User: The site I am looking at on limonene-1,2-epoxide hydrolase from Pseudomonadota mixes nonpolar side chains with charged groups and backbone that can form hydrogen bonds. How can a 71-residue minibinder cover such a surface and compensate for the water it displaces?

The target sequence is: MSANVGRKQAGKEHRGNETAQAVALVREFFEATVATPEGFWNSFHAYFNDGTIWENVGLAQTIGPEEATNFARAFPVQFHHMRIEDLVLSGEGNRIHAERVDHFCRQDGTIILTVRALGVIEIEGGKIARWRDYFDTAGFLAAIGQQAG

The starting binder is: SSYSDEEFEALLIFLVQTAIRYVEELGLEDAEEALARLRRYFPRQFGDEDSEDSRELIRLVREEVRRYLAQ

This is the structural model for those sequences.
């Protein structure tokens, strides 16, 4: 009885530590993306593994930090920096949900584009292994298209 | 067609702008290199190669990138 209780408590404590570490890593990642104008794409090399899948669900995907960096640099919204609002992190173990509002901003702080997103982020070995963002892709594409119209 | 005219136009503009950004950021000299990256990164839009919409998107993106490179 005592050994089984101790093993259950150790397993619960390990999982709680894993969750806290994963939440901290995801928070650190999002803070890095807004810390400097270059932070959005420079953070991929620090936080991704070579096999990390970043998916903008229904629109795009990349594998690894080099592809993610190239995709972010080629992003057709010309912005100076990002701002993140209302970040709420939750989850269990290595699987973290990140609800937030991302603003793409000009140098003077004017908002060019706003994306409300729910991210699912999986952590492995102290790095992001997978990042799926769910958002209104039809609205996003429509906003891009208004410049042509 | 699986896209309305408005959806097709918005997607086309996005893909052309993205392809031109790849050309600029990566120094690409060939429209096919830009298209290869678009195909890799946007599998939904290029997943059904028999789709008339997908073929038209590819054709138009290629044409615009080639026009850009010829400047």
């Amino acid at each position: 009885m005592s050994a089984n209780v101790g093993r259950k408590q150790a397993g619960k404590e390990h999982r709680g530590n894993e969750t806290a570490q994963a939440v901290a890593l995801v928070r650190e990642f999002f803070e890095a993306t807004v810390a400097t104008p270059e932070g959005f794409w420079n953070s991929f090399h620090a936080y991704f593994n070579d096999g990390t899948i970043w998916e903008n669900v229904g629109l795009a995907q990349t594998i690894g930090p080099e592809e993610a960096t190239n995709f972010a640099r080629a992003f057709p919204v010309q912005f100076h920096h990002m701002r993140i609002e209302d970040l709420v992190l939750s989850g269990e173990g290595n699987r973290i949900h990140a609800e937030r509002v991302d603003h793409f901003c000009r140098q003077d702080g004017t908002i060019i584009l706003t994306v409300r997103a729910l991210g699912v982020i999986e952590i492995e070995g102290g790095k992001i292994a997978r990042w799926r963002d769910y958002f209104d892709t039809a609205g996003f594409l429509a906003a891009i298209g208004q410049q042509a119209g | 067609s699986s896209y309305s005219d408005e959806e097709f136009e918005a997607l086309l503009i996005f893909l052309v702008q993205t392809a031109i950004r790849y050309v600029e950021e990566l120094g690409l000299e060939d429209a096919e290199e830009a298209l290869a990256r678009l195909r890799r990164y946007f599998p939904r839009q290029f997943g059904d190669e028999d789709s008339e919409d997908s073929r038209e998107l590819i054709r138009l993106v290629r044409e615009e990138v080639r026009r850009y490179l010829a400047q």

Expert: It has to match both shape and chemistry, and comparing substitutions shows where each matters. All structures and outcomes here are computed predictions, untested by experiment. Each variant is compared with the working design, the best binder so far. Initially that is the starting sequence, which has no reliable placement on the target.

User: What does Ala10Ser + Thr18Asn + Tyr22Phe do in the binder's first helix?

Expert: It ranks lower. Positions 10 and 18 become more polar and position 22 loses a hydroxyl, but neither design docks convincingly, so contacts cannot explain the result.

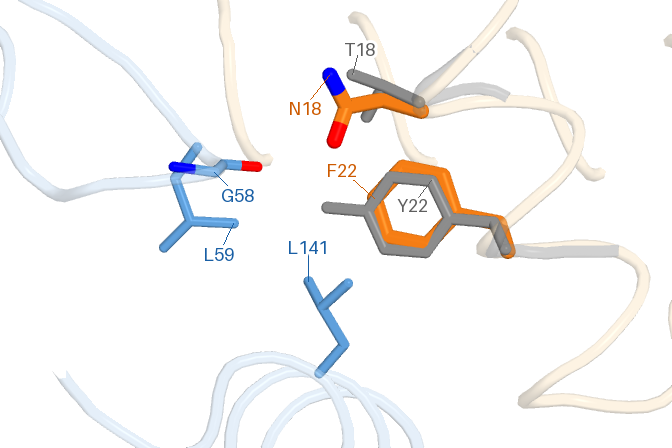
Tyr22Phe and Thr18Asn near target Gly58, Leu59 and Leu141, with the old binder laid onto the new pose, old side chains gray, new ones orange and target residues blue. Dashes in these pictures mark polar contacts in a single prediction; a bond that most other predictions lack is treated as absent in the text.

User: What about Phe14Val + Arg44Leu + Gln45Trp?

Expert: Computed binding goes down. The first helix loses an aromatic ring, and two polar loop residues turn hydrophobic. Placement remains uncertain, and no single substitution can be blamed.

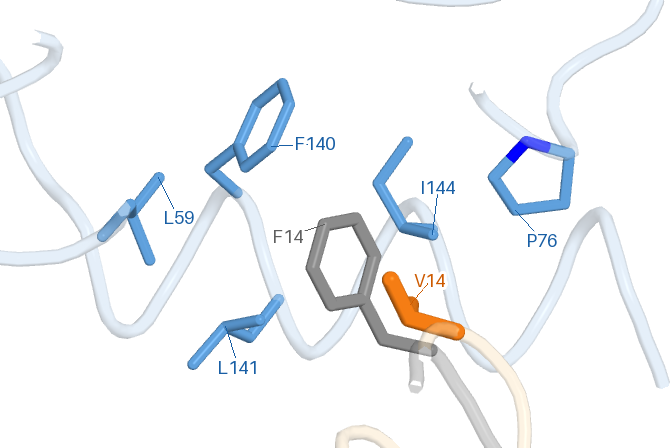
Phe14Val beside target Leu59, Pro76, Phe140, Leu141 and Ile144.

User: And Leu26His + Arg40Tyr + Tyr41His?

Expert: This variant also ranks lower. It alters the first and second helices without settling into a dependable pose, so the starting sequence remains the working design.

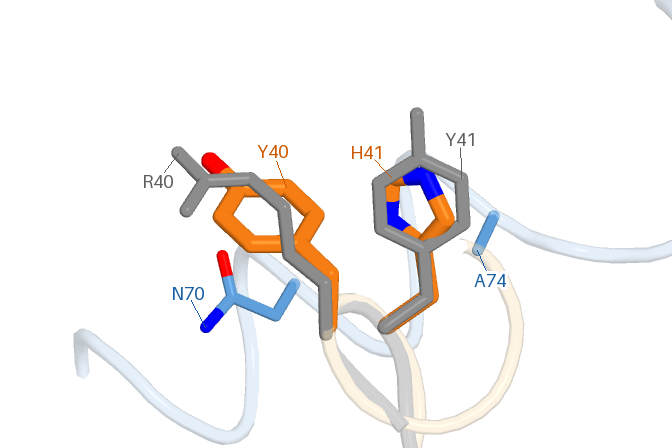
Tyr41His and Arg40Tyr near target Asn70 and Ala74, with the old binder superimposed on the new pose.

User: How does Glu25Gly fare in the first helix?

Expert: It ranks higher and becomes the working design. The binder now has an interpretable pose, although Gly25 makes no consistent contact with the target. Removing a charge or freeing the backbone may help indirectly.

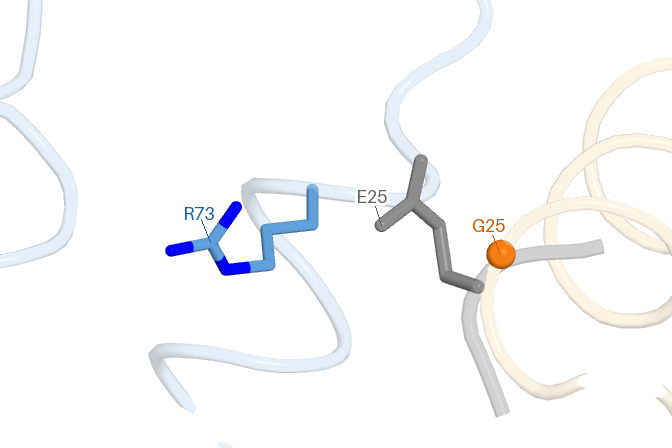
Glu25Gly with target Arg73.

User: What happens with Arg21Phe, one turn earlier?

Expert: Computed binding drops sharply. Binder Arg21 hydrogen-bonds to the backbone of target Arg73 and Phe75 and rests against Ala74 and Pro76. A phenyl ring cannot donate those bonds, which may be why the pose becomes unreliable.

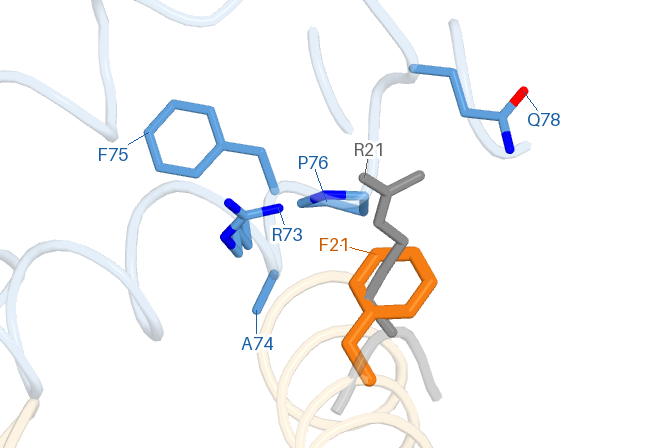
Arg21Phe near target Arg73, Ala74, Phe75 and Pro76.

User: And Arg21Glu?

Expert: It is expected to reduce affinity, and placement is again uncertain. Glutamate is polar, but its carboxylate cannot donate to backbone carbonyls either. Both replacements suggest that a donor is useful here, and Arg21 stays.

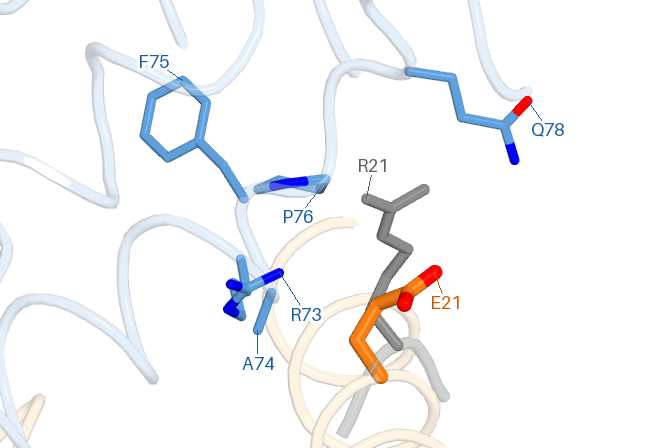
Arg21Glu near target Arg73, Ala74, Phe75 and Pro76.

User: What does Phe14Asp do?

Expert: It ranks far lower. Binder Phe14 lies against target Leu59, Pro76, Leu141 and Ile144, while the variant has no trustworthy pose. Aspartate probably fills this nonpolar patch poorly and is costly to strip of water.

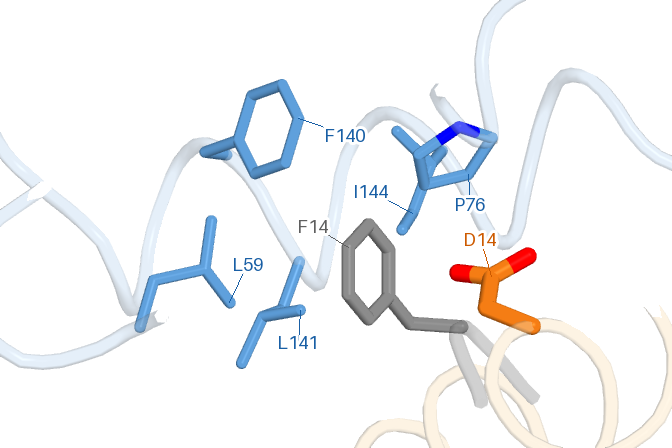
Phe14Asp among target Leu59, Pro76, Phe140, Leu141 and Ile144.

User: How about Tyr41Met, in the second helix?

Expert: Computed binding goes up greatly, and the substitution is kept. Both residues form a backbone-to-backbone hydrogen bond with target Gln61, but tyrosine leans on Thr62 and Glu67, whereas methionine meets Phe71. A flexible, nonpolar chain plausibly suits that ring.

The pose also shifts, so the gain may not be purely local. Binder Glu7, Ala10 and Ile13 now reach target Ala142, Ile144 and Pro76, respectively. Binder Phe14 leaves Leu141, Gln17 leaves Pro76, and Arg21 loses its bond to Phe75.

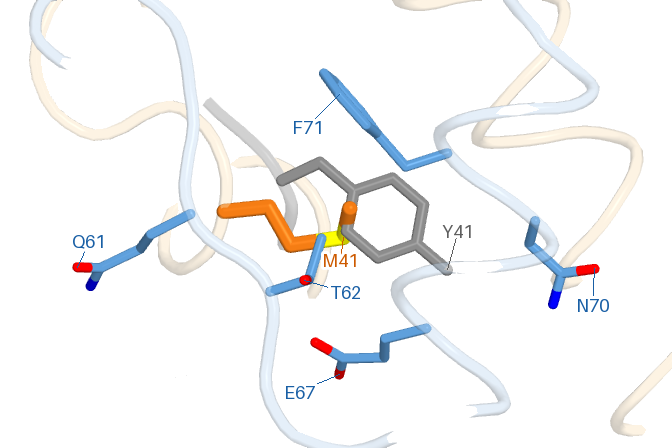
Tyr41Met with target Gln61, Thr62, Glu67 and Phe71.

User: What follows from Phe14Trp?

Expert: The variant ranks far higher and becomes the working design. In the shifted pose, phenylalanine touches target Phe71, Ala74, Phe75 and Pro76. Tryptophan keeps these, extends to Leu59, Phe140, Leu141 and Ile144, and hydrogen-bonds to the backbone of Phe71. Its larger ring system seems to fill the hydrophobic pocket while supplying an NH donor.

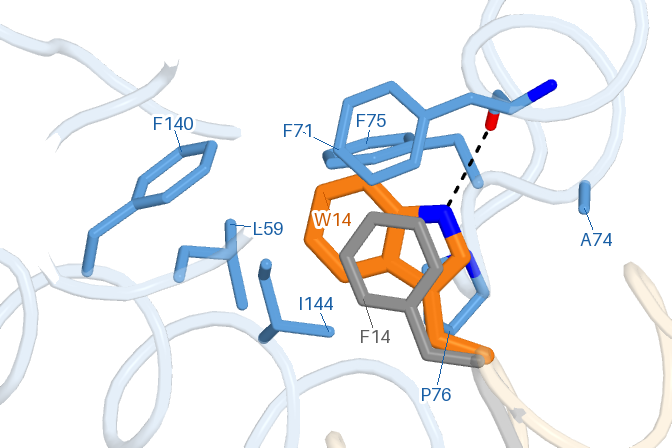
Phe14Trp among target Leu59, Phe71, Phe75, Phe140 and Ile144.

User: What about Glu9Arg + Gln17Asn + Arg40Ser?

Expert: Together they are expected to enhance affinity, and all are carried forward. In the first helix, Glu9 has no lasting partner, whereas Arg9 hydrogen-bonds to the backbone of target Gly145 and touches Gly149. Asn17 preserves glutamine's packing and backbone bond with target Ala74. Ser40 only grazes target Gln61, giving up arginine's contact with Ile63 and salt bridge to Glu67.

Elsewhere, binder Arg21 gains a hydrogen bond to target Asn70, Trp14 loses Phe140, and Tyr22 and Met41 lose Glu67. The substitutions arrive together, so none can take the credit alone.

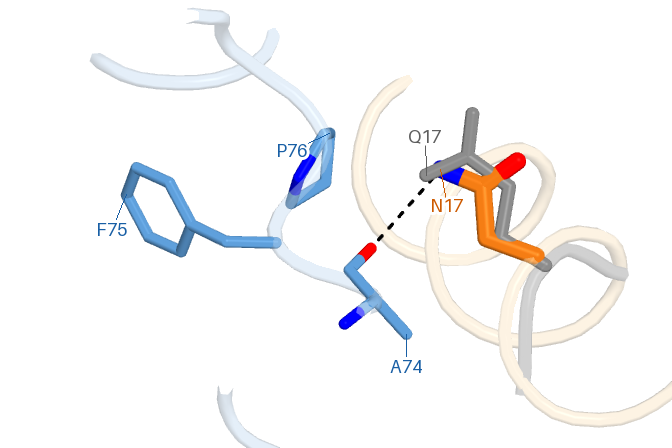
Gln17Asn beside target Ala74, Phe75 and Pro76.

User: How does Ala10Glu compare?

Expert: It ranks much lower. Binder Ala10 sits against target Leu141 and Ile144. Glutamate touches Ile144 and Gly145, and binder Glu6 loses its hold on Ala142, Gly145 and Gln146. A longer, charged side chain probably disturbs the close approach of the helices.

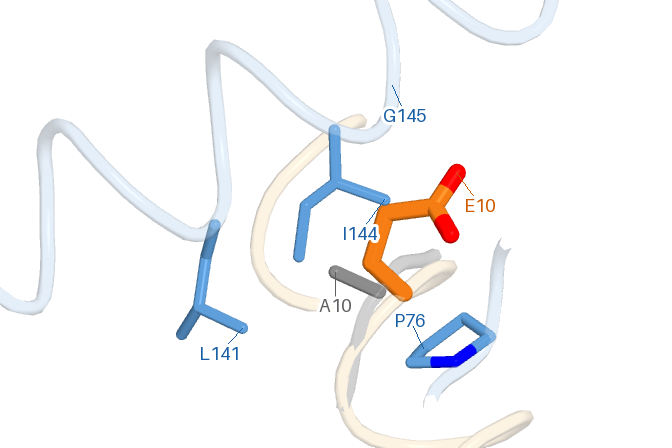
Ala10Glu near target Leu141, Ile144 and Gly145.

User: And Glu6Met, near the start of that binder helix?

Expert: Computed binding is essentially unchanged, so Glu6 stays. Methionine covers the same target residues, Ala142, Gly145 and Gln146, although binder Arg9 loses its bond to Gly145. The charge at position 6 appears dispensable.

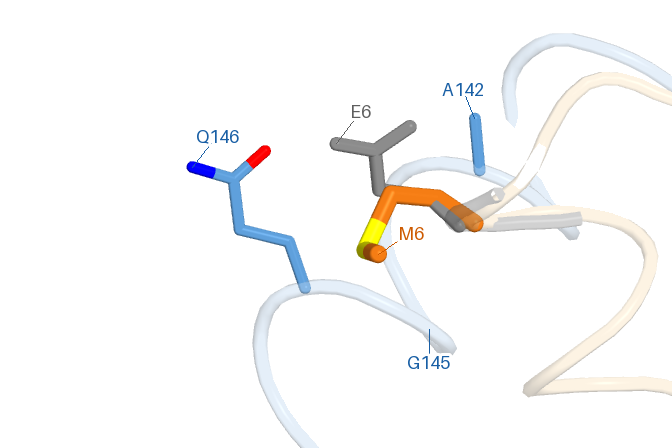
Glu6Met against target Ala142, Gly145 and Gln146.

User: What does Ala10Leu do?

Expert: It is expected to reduce affinity substantially. Leucine keeps target Ile144 and adds Gly145 and Ala148, but loses Leu141. Binder Glu6 parts from Ala142 and Gln146, and Glu7 from Ala138. Gains elsewhere, including a hydrogen bond from binder Tyr22 to target Glu67, do not compensate. Since charged and nonpolar replacements both fare badly, size is the likely problem.

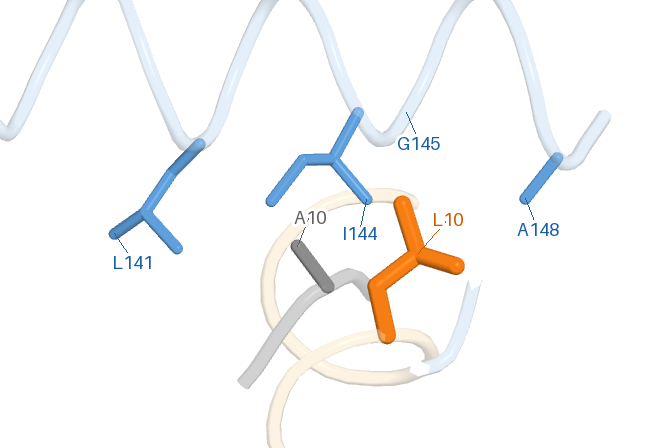
Ala10Leu near target Leu141, Ile144, Gly145 and Ala148.

User: What about Glu7Val in the same helix?

Expert: It ranks about level and is not adopted. Valine retains target Leu141 and Ala142 but misses Ala138, while binder Arg9 picks up Ala148. This position seems to tolerate either chemistry.

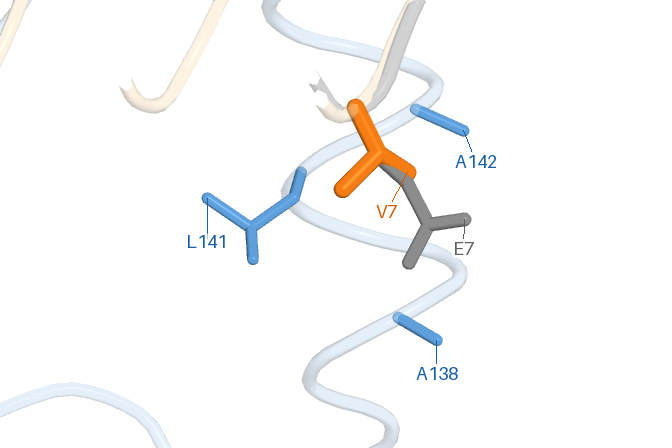
Glu7Val beside target Ala138, Leu141 and Ala142.

User: And Thr18Trp, farther along?

Expert: Computed binding falls steeply. Threonine only brushes target Asn70 and Ala74, whereas tryptophan presses against both, plus Thr62 and Phe71. Binder Trp14 and Met41 also gain contacts, though Tyr22 loses Asn70. The contacts alone do not explain so large a drop, but the bulky ring may crowd the interface.

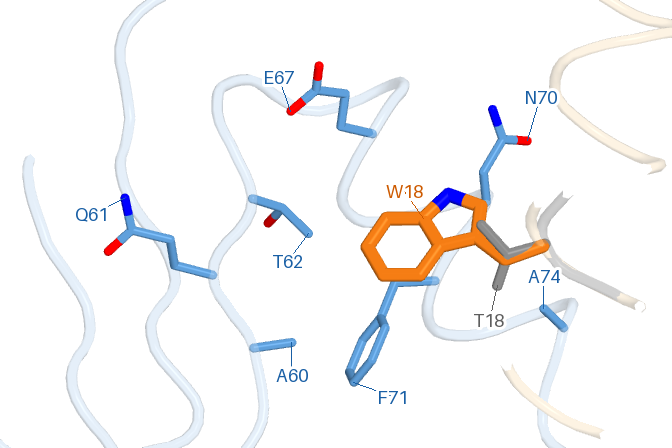
Thr18Trp among target Thr62, Asn70, Phe71 and Ala74.

User: What happens with Glu63Ala in the binder's third helix?

Expert: The ranking hardly moves, and the working design stays. Neither residue engages the target consistently, which fits the neutral result.

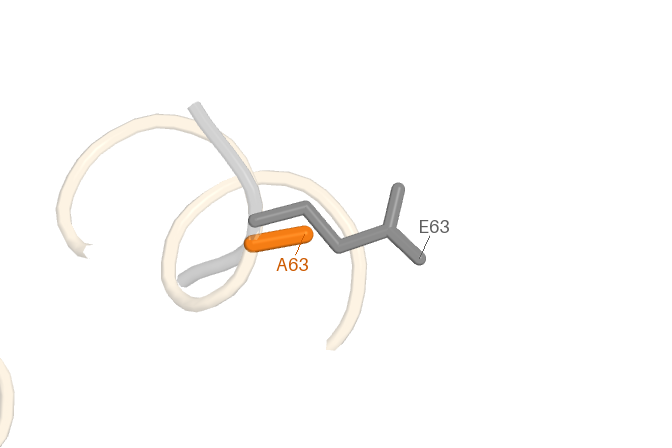
Glu63Ala, with no target residue close enough to draw.

User: How does Trp14Tyr fare?

Expert: It ranks lower. Tyrosine keeps the hydrogen bond to the backbone of target Phe71 and the packing with Phe71, Ala74, Phe75 and Pro76, but falls short of Leu59, Leu141 and Ile144. Binder Tyr22 also loses Asn70. A donor alone apparently cannot replace tryptophan's breadth.

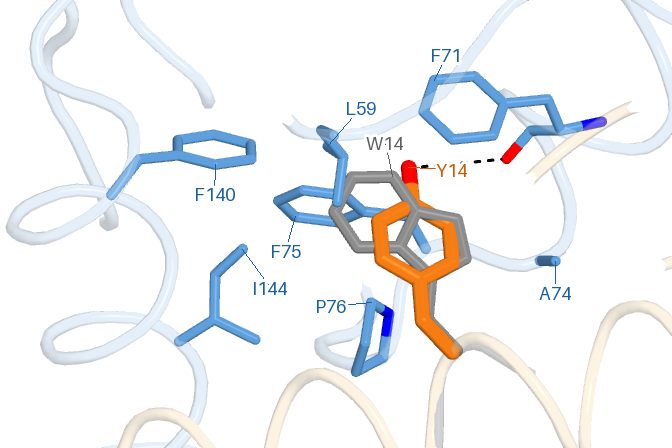
Trp14Tyr among target Leu59, Phe71, Phe75, Pro76 and Ile144.

User: And Arg44Lys, in the loop after the second helix?

Expert: Expected affinity stays about the same, and Arg44 is retained. Either positive side chain merely skims target Gly58. Binder Tyr22 loses Asn70 here too, suggesting that this contact matters little by itself.

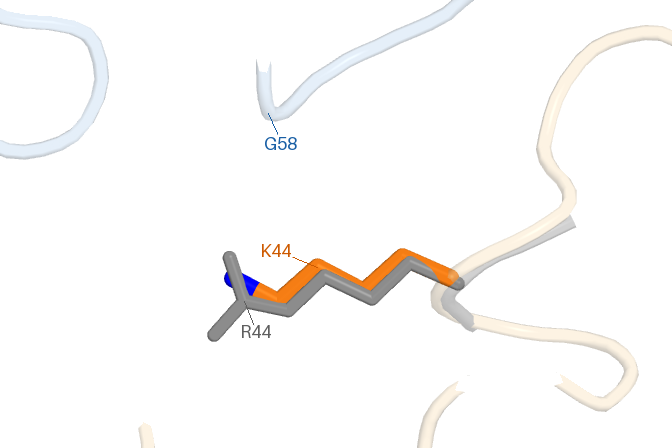
Arg44Lys near target Gly58.

User: Which design comes out best overall?

Expert: The one carrying Glu9Arg + Phe14Trp + Gln17Asn + Glu25Gly + Arg40Ser + Tyr41Met, which ranks far higher than the start and has a confidently predicted interface.

Its sequence is: SSYSDEEFRALLIWLVNTAIRYVEGLGLEDAEEALARLRSMFPRQFGDEDSEDSRELIRLVREEVRRYLAQ

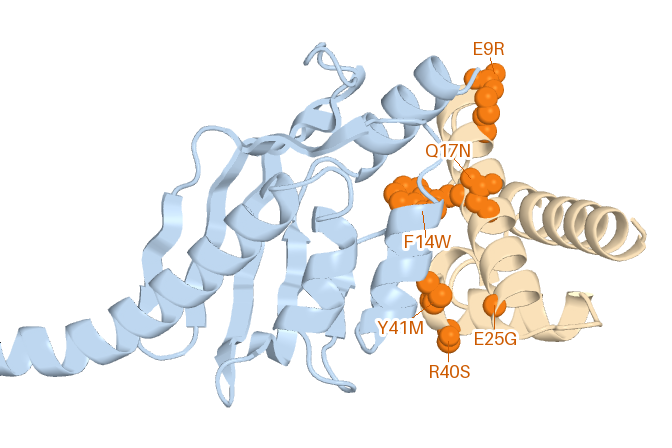
The whole final complex, with the target pale blue, the binder pale orange and side chains that differ from the start as orange spheres.

User: What does this target want from a binder?

Expert: The predictions favor a helix with a broad aromatic anchor at position 14. Tryptophan does best among the residues tried, spanning the target's pocket from Phe71 and Pro76 to Leu141 and Ile144 while bonding to backbone. They also favor flexible, nonpolar methionine at 41 against target Phe71. Binder Leu11, Ile13 and Phe42 add hydrophobic contacts, though no variant tests them.

Around that core, the modelled interface uses hydrogen-bond donors: Arg21, whose replacements rank lower in an earlier pose, and Arg9 and Asn17, supported only as part of a group. Positions 6, 7, 44 and 63 tolerate the changes tried. The predictions argue against bulk at 10 or 18, a small or charged residue at 14, and removing the donor at 21.